Reading nanobody mutations against an AMP-binding enzyme

The target is an AMP-binding enzyme from Microbacteriaceae, possibly just one domain of it.

Target sequence: MGGELVAPVEVELVLSGGPGVSQAFVAGIPDDRYGEVGWAWIVANEDAVIDERELLAHARTHLAPFKVPRGITVLTAEELPMTTTGKIQKYLLVQRITG

The binder is a nanobody of 126 residues, which starts as: QVQLVESGGGLVQAGGSLRLSCAASGNIGSINLTGWYRQTPGSQRELVATIFSENGNYAGNTNYVDSVKGRFTISGDNAKNTVYLQMSSLKPEDTAVYYCNLLTRYPYRTKADNYWGQGTQVTVSS

Backbone model:
Amino acid sequence: MGGELVAPVEVELVLSGGPGVSQAFVAGIPDDRYGEVGWAWIVANEDAVIDERELLAHARTHLAPFKVPRGITVLTAEELPMTTTGKIQKYLLVQRITG
Amino acid sequence: QVQLVESGGGLVQAGGSLRLSCAASGNIGSINLTGWYRQTPGSQRELVATIFSENGNYAGNTNYVDSVKGRFTISGDNAKNTVYLQMSSLKPEDTAVYYCNLLTRYPYRTKADNYWGQGTQVTVSS
Repeated sequence: MGGELVAPVEVELVLSGGPGVSQAFVAGIPDDRYGEVGWAWIVANEDAVIDERELLAHARTHLAPFKVPRGITVLTAEELPMTTTGKIQKYLLVQRITG
Repeated sequence: QVQLVESGGGLVQAGGSLRLSCAASGNIGSINLTGWYRQTPGSQRELVATIFSENGNYAGNTNYVDSVKGRFTISGDNAKNTVYLQMSSLKPEDTAVYYCNLLTRYPYRTKADNYWGQGTQVTVSS
């Protein structure tokens, strides 16, 4: 559970294959019990609606339970915090959860 | 396109060993997750083991369901595009059809592609 390493790129790979998903970003967020848990930010395909339950069930098909994100947040592509060179600024996504 | 070919299944006595192979044809991408799954009639398919690769590096990126820990080992050979499941100390409850799954994402895409093999039967007799 807490303290086990999870590679964000592995979880992002799995989620990006889920129903309706265009892009997936994963990072750890602070958790009082486990220190850190995974959270996912999802951009949907055009006209798709993300079903969180269905997407997490997809993740459970491919990932050990401790690697499955605690929850997901759906964003539009324009809501993604990107640098001028097009890199995702995950710390800003995390701040929206923590701050 | 990727095609997955499983081999190595068969009939074995309890306590015995088998080595399953999942050979992938084509470009499997630098970021991929290979898993072995098993299914008995009337049941849902269950994850057995996974191995994650980033740029051909498999080290330290394995996971197992509790019922096979210490008995099964998943490994990858990047040069052969092949992932193995070494099964030891086999029990009758390990009897199932074993499927190989590959999830991969290519550098120019944001979505993962999902491939399944045809399955190979493992039968463990008492």

The site centres on a target helix that presents greasy Val9, Leu13 and Val14 among polar Glu10, Glu12 and Ser16. It is flanked by a strand carrying Ser22, Gln23 and Phe25, and by Thr61 and His62 on another helix. Numbering runs sequentially along each chain and follows no antibody scheme.

All structures and outcomes here are computed, and none comes from an experiment. Each variant is built on, and compared with, the best design so far, called the reference. Mutated residues always belong to the binder.

Variant 1. Can we make R105V without losing predicted binding? Prediction: no, binding likely drops sharply. Arg105, in CDR3, only brushes the target's Val9, Glu12, Leu13 and Ser16, yet with valine the model cannot place the binder reliably. Such light contacts hardly explain the loss, though a long, positive side chain may suit the neighbourhood of acidic Glu12.

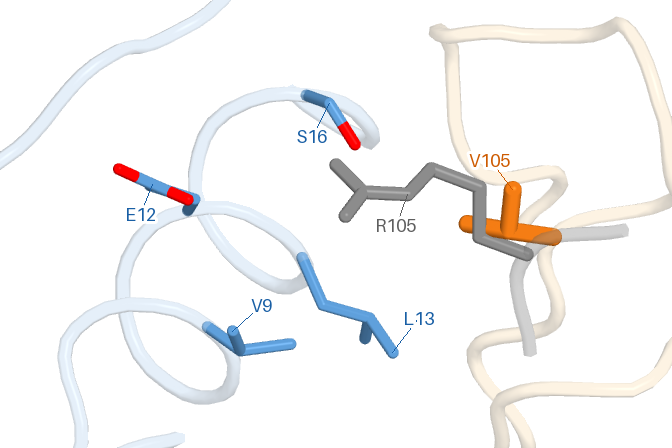
R105V beside target Val9, Glu12, Leu13 and Ser16, with the old side chain gray, the new one orange and target residues blue. These views use one predicted model apiece and draw its polar contacts as dashes; the text goes by what most predictions agree on, which may be fewer bonds.

Variant 2. Does F52T weaken or strengthen the modelled grip? Prediction: it weakens it greatly. Phe52, in CDR2, lies against the target's Val9, Glu10 and Leu13, and the threonine variant has no dependable pose. A small, polar side chain probably cannot cover the stretch of helix that the ring does.

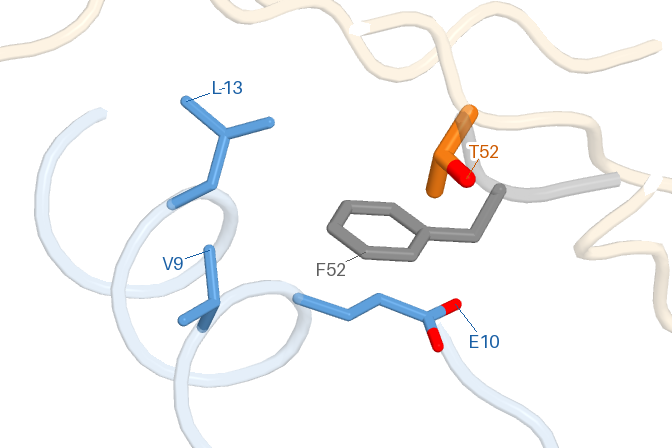
F52T with target Val9, Glu10 and Leu13.

Variant 3. Would N114V hurt how the binder is expected to stick? Prediction: no, it likely has no real effect. Asn114, in CDR3, grazes the target's His62, whereas valine rests on Gly17. The binder's Lys111 also gains a hydrogen bond to the backbone of target Ser16. These new contacts bring no clear advantage, and the mutation is not kept.

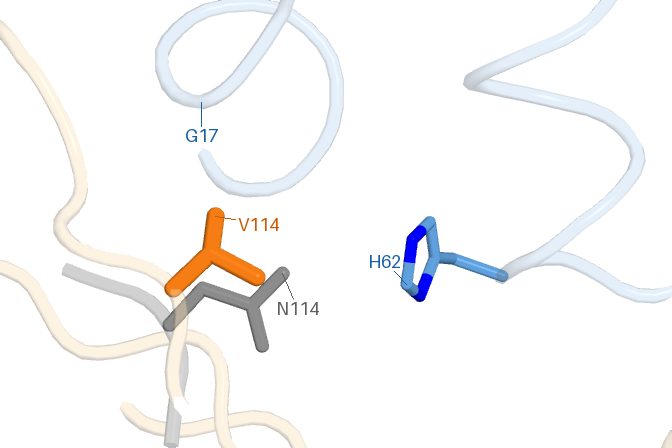
N114V with target Gly17 and His62.

Variant 4. Is the version with F52V, T104S and K111R a better predicted binder than the reference? Prediction: no, it is far poorer, and its placement is uncertain. In CDR3, Thr104 skims the target's Leu13 and Lys111 hydrogen-bonds to the backbone of Val21. Losing the Phe52 ring is a plausible cause, given variant 2, but the three mutations cannot be separated.

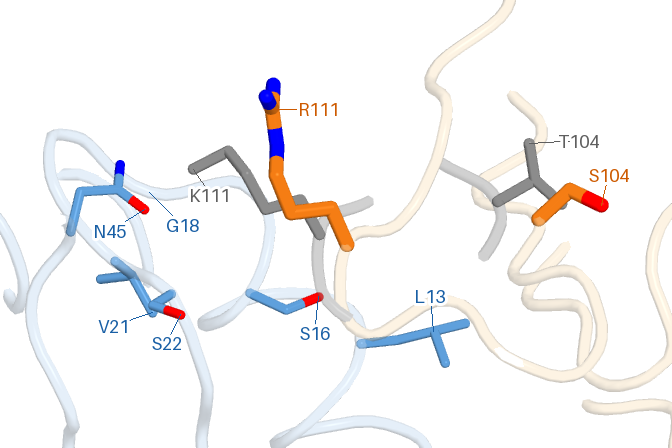
K111R and T104S among target Leu13, Ser16, Gly18, Val21, Ser22 and Asn45.

Variant 5. Does R105H cost anything in computed binding? Prediction: yes, a great deal. Arginine's light touch on the target helix again gives way to an unresolved pose. Histidine is polar but shorter and mostly uncharged, so, together with valine, it suggests that reach or charge matters here.

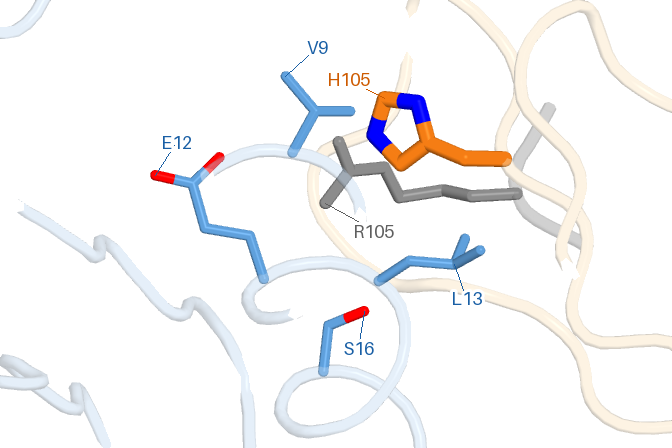
R105H near target Val9, Glu12, Leu13 and Ser16.

Variant 6. Can we introduce F52L and L103P without sacrificing predicted binding? Prediction: no, binding should fall steeply. The model finds no convincing placement. Besides the Phe52 ring, this variant loses Leu103 of CDR3, which nestles against the target's Leu13, Val14 and His62. Proline also constrains the backbone, so either mutation could be responsible.

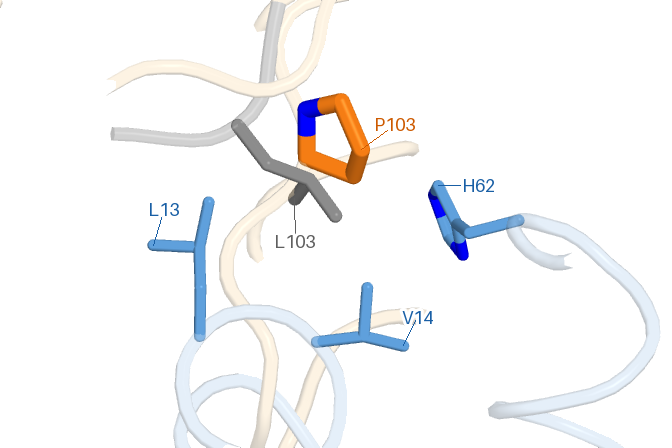
L103P laid onto the earlier design's pose, with target Leu13, Val14 and His62.

Variant 7. Do F52N, E54Y and A112R loosen or tighten the modelled grip? Prediction: they loosen it severely, leaving no trustworthy pose. Glu54, in CDR2, has only glancing contact with the target's Val9. Ala112, in CDR3, sits on Leu13 while its backbone hydrogen-bonds with Ser16. Arginine might crowd that close approach, but replacing Phe52 with polar asparagine could be damaging enough.

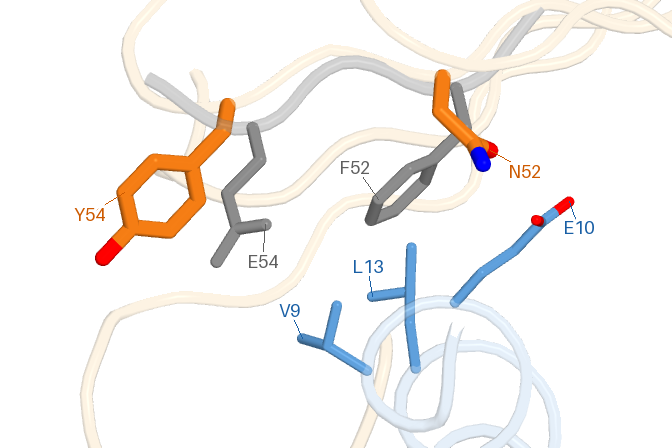
F52N and E54Y laid onto the earlier design's pose, with target Val9, Glu10 and Leu13.

Variant 8. Would L33N hurt the expected hold on the target? Prediction: yes, it plainly hurts. Leu33, in CDR1, leans on the target's Glu10, whereas asparagine only skirts Glu10, Leu13, Val14 and His62. The binder's Asn63 gains hydrogen bonds to target Glu10 and Lys67, but these apparently do not make up for the lost nonpolar fit.

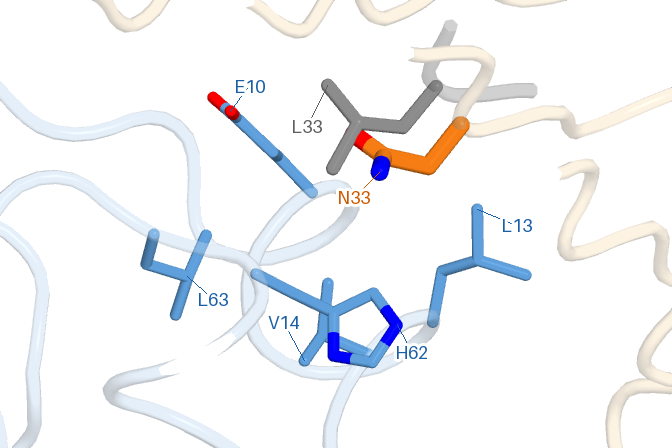
L33N with target Glu10, Leu13, Val14, His62 and Leu63.

Variant 9. Does L33I make a better predicted binder than the reference? Prediction: no, a poorer one. Leucine's contact with target Glu10 gives way to an uncertain placement. Isoleucine is just as greasy but branches closer to the backbone, so shape seems to count here as well as hydrophobicity.

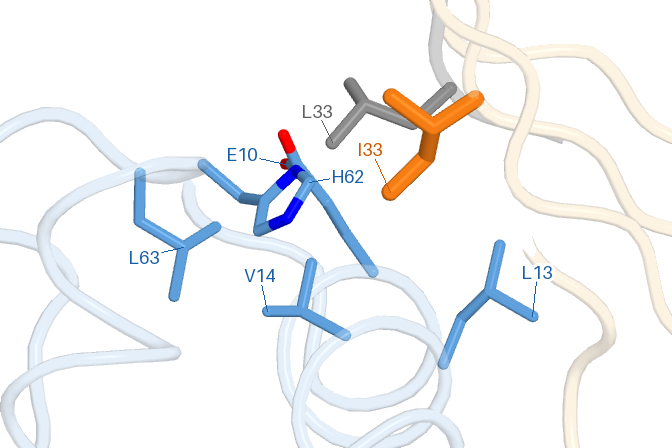
L33I facing target Glu10, Leu13, Val14, His62 and Leu63.

Variant 10. Do T104M, R105T and A112M carry a cost in computed binding? Prediction: yes, a heavy one, and no stable pose emerges. Methionines add bulk where Thr104 and Ala112 approach the target's Leu13, while threonine removes the charge at 105. The result fits the earlier Arg105 losses without isolating any one mutation.

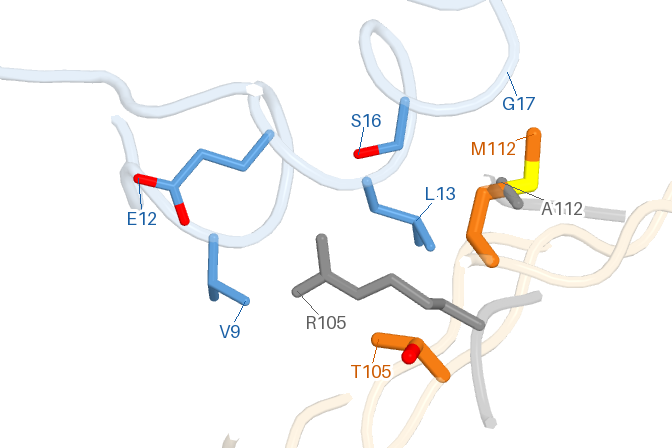
A112M and R105T with target Val9, Glu12, Leu13, Ser16 and Gly17.

Variant 11. Can we adopt L33K and N101Q without giving up predicted binding? Prediction: no, a large drop is likely. Lysine might seem a match for the target's Glu10, which Leu33 touches, yet the binder finds no reliable seat. Glutamine also lengthens the CDR3 side chain that hydrogen-bonds to target His62, so the blame cannot be assigned.

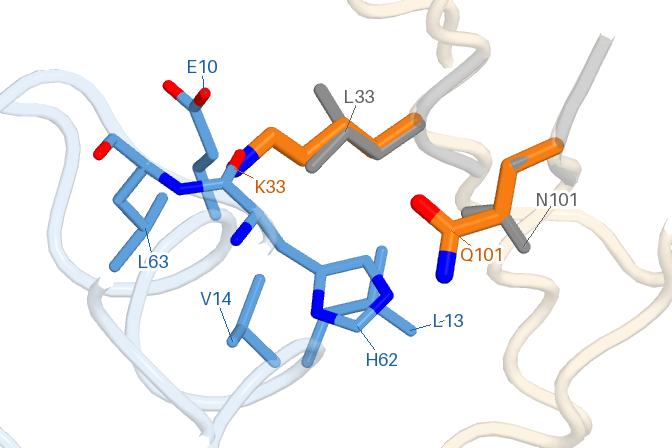
L33K and N101Q laid onto the earlier design's pose, with target Glu10, Leu13, Val14, His62 and Leu63.

Variant 12. Do L33I, T50I and F52Y weaken or strengthen the modelled grip? Prediction: they weaken it greatly, and the pose is left in doubt. Thr50, in CDR2, just reaches the target's His62. Tyrosine keeps the ring at 52 but adds a hydroxyl. Since L33I is harmful alone, this variant cannot tell us whether tyrosine would be tolerated.

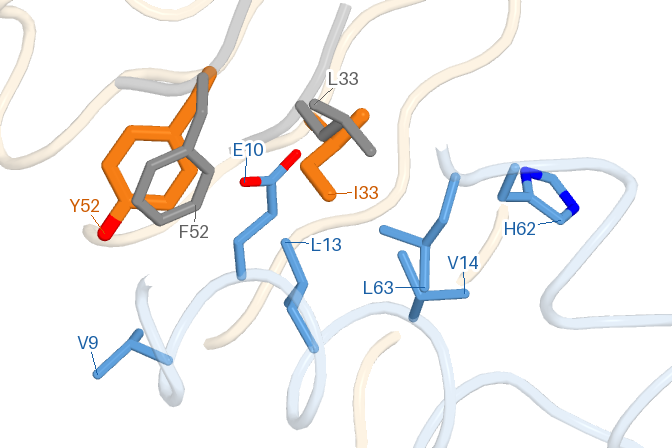
L33I and F52Y with target Val9, Glu10, Leu13, Val14, His62 and Leu63.

Variant 13. Would N32W, T50K and T104V harm the expected hold? Prediction: yes, badly. Asn32 of CDR1 and Thr104 brush the target's Leu13, and Thr50 brushes His62. After mutation the model cannot settle on a placement. Tryptophan and lysine may need more room than there is, though these faint contacts do not identify a cause.

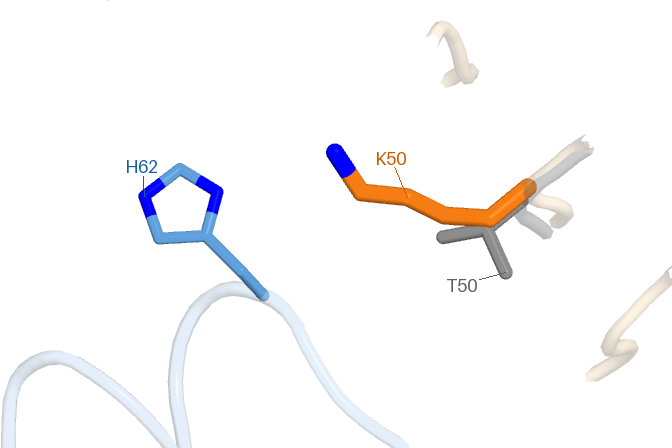
T50K beside target His62.

Variant 14. Is the version with Y108D and K111R a better predicted binder than the reference? Prediction: yes, it is better. Position 108, in CDR3, has no steady target contact before or after. Arg111 hydrogen-bonds to the target's Ser22, where lysine bonded to the backbone of Val21.

The pose also shifts. The binder's Leu33 now meets the target's Leu13 and Val14, and its framework Asn63 leaves Ala64 to hydrogen-bond with the backbone of His62. Framework Tyr37 loses its hold on target Thr61. Better nonpolar packing may contribute, but neither mutation can take sole credit. Both are carried into the new reference.

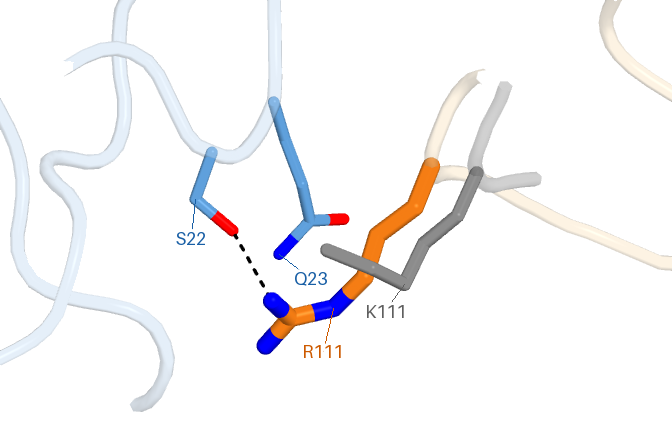
K111R with target Ser22 and Gln23, the old binder laid onto the new pose.

Variant 15. Do E54Y, L103I and Y106D cost anything in computed binding? Prediction: no, they bring a gain. Isoleucine at 103 rests on the target's Leu13, as leucine does in the reference. Position 54 and CDR3 position 106 have no lasting target contact in either form, so the contacts do not explain the improvement. All three mutations join the reference.

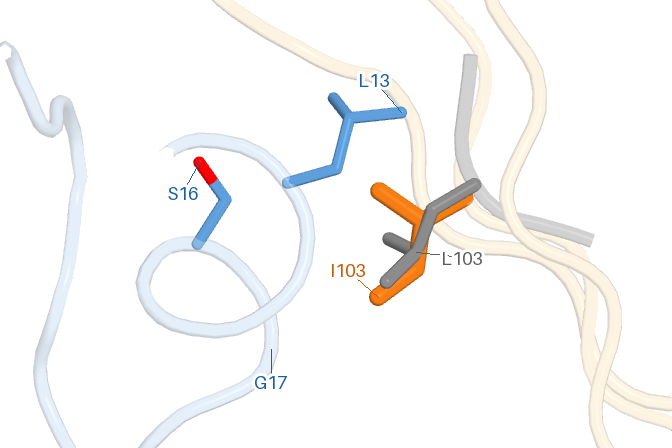
L103I with target Leu13, Ser16 and Gly17.

Variant 16. Can we make R111Q without losing predicted binding? Prediction: yes, binding should hold steady. Glutamine keeps arginine's contact with the target's Gln23 but drops its hydrogen bond to Ser22. Neither that bond nor the positive charge therefore appears essential. With no gain, the reference keeps Arg111.

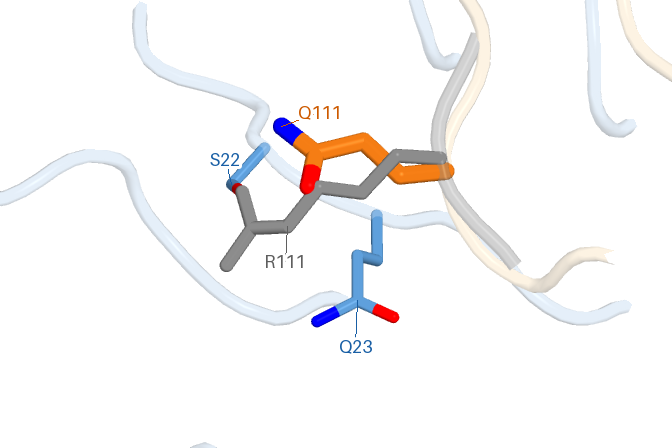
R111Q with target Ser22 and Gln23.

Variant 17. Do L33F and I103V loosen or tighten the modelled grip? Prediction: they loosen it drastically, and no credible pose remains. In the reference, Leu33 covers the target's Leu13 and Val14, and Ile103 also meets Leu13. Enlarging one side chain while shrinking the other may spoil a shared fit, even though both stay hydrophobic.

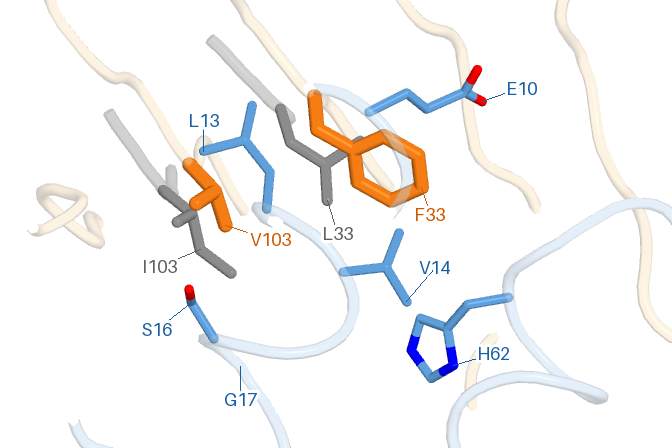
L33F and I103V with target Glu10, Leu13, Val14, Ser16, Gly17 and His62.

Variant 18. Would I31W hurt how the binder is expected to stick? Prediction: no, it should help. Ile31, in CDR1, touches the target's Val9 and Leu13, while tryptophan keeps only the Val9 contact. Its broad ring may cover that valine more fully, although the contacts alone do not show why it does better. This single mutation is carried into the reference.

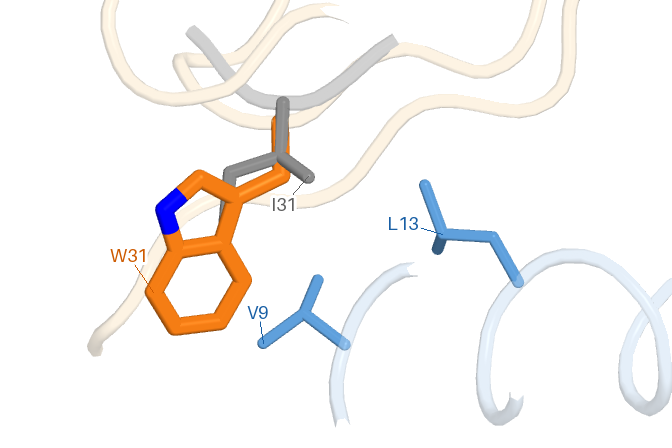
I31W with target Val9 and Leu13.

Variant 19. Does F52L make a better predicted binder than the reference? Prediction: no, a far poorer one. Phenylalanine spans the target's Val9, Glu10 and Leu13, but leucine holds on to Glu10 alone. Being greasy is apparently not enough, and the ring's breadth is probably what reaches the nonpolar neighbours. Phe52 stays.

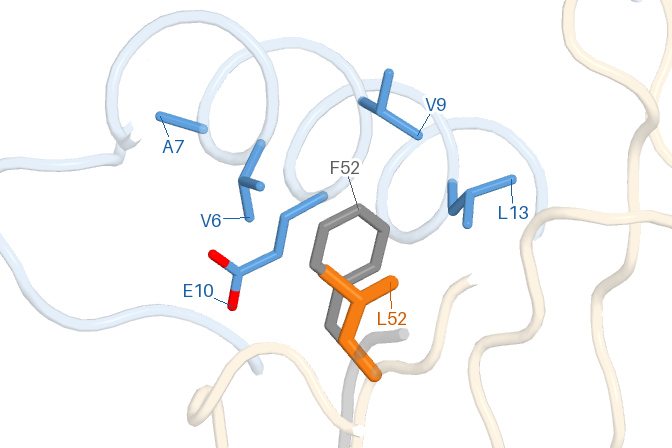
F52L with target Val6, Ala7, Val9, Glu10 and Leu13.

The best design overall is variant 18, which carries I31W, E54Y, L103I, Y106D, Y108D and K111R. It is predicted to bind far better than the start, and its interface is modelled with confidence.

Final sequence: QVQLVESGGGLVQAGGSLRLSCAASGNIGSWNLTGWYRQTPGSQRELVATIFSYNGNYAGNTNYVDSVKGRFTISGDNAKNTVYLQMSSLKPEDTAVYYCNLITRDPDRTRADNYWGQGTQVTVSS

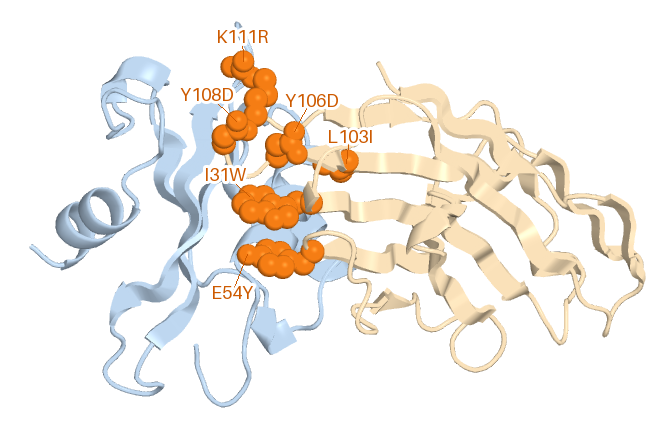
The whole final complex, with the target pale blue, the binder pale orange and side chains that differ from the start as orange spheres.

So what does this target want? The predictions favor well-fitted nonpolar cover for its Val9, Leu13 and Val14. On the binder, that means tryptophan at 31 over Val9, leucine at 33 against Leu13 and Val14, phenylalanine at 52 across Val9, Glu10 and Leu13, and isoleucine or leucine at 103 on Leu13. They also favor arginine at 105, which in the final model forms a salt bridge with target Glu12.

Around this core, the binder's Tyr37 and Asn63 hydrogen-bond to target His62, and its Leu47 lies against Thr61 and His62. On the strand, the binder's Thr110 bonds to Gln23 and rests on Phe25, while position 111 accepts arginine or glutamine. Tyr54, Asp106 and Asp108 arrive only in combinations and without steady target contacts, so their individual worth is unknown.

The predictions argue against smaller side chains at 52, against replacing Arg105, and against exchanging Leu33, even for isoleucine. A light contact is no guarantee that a residue is free to change, and new hydrogen bonds need not repay a lost hydrophobic fit.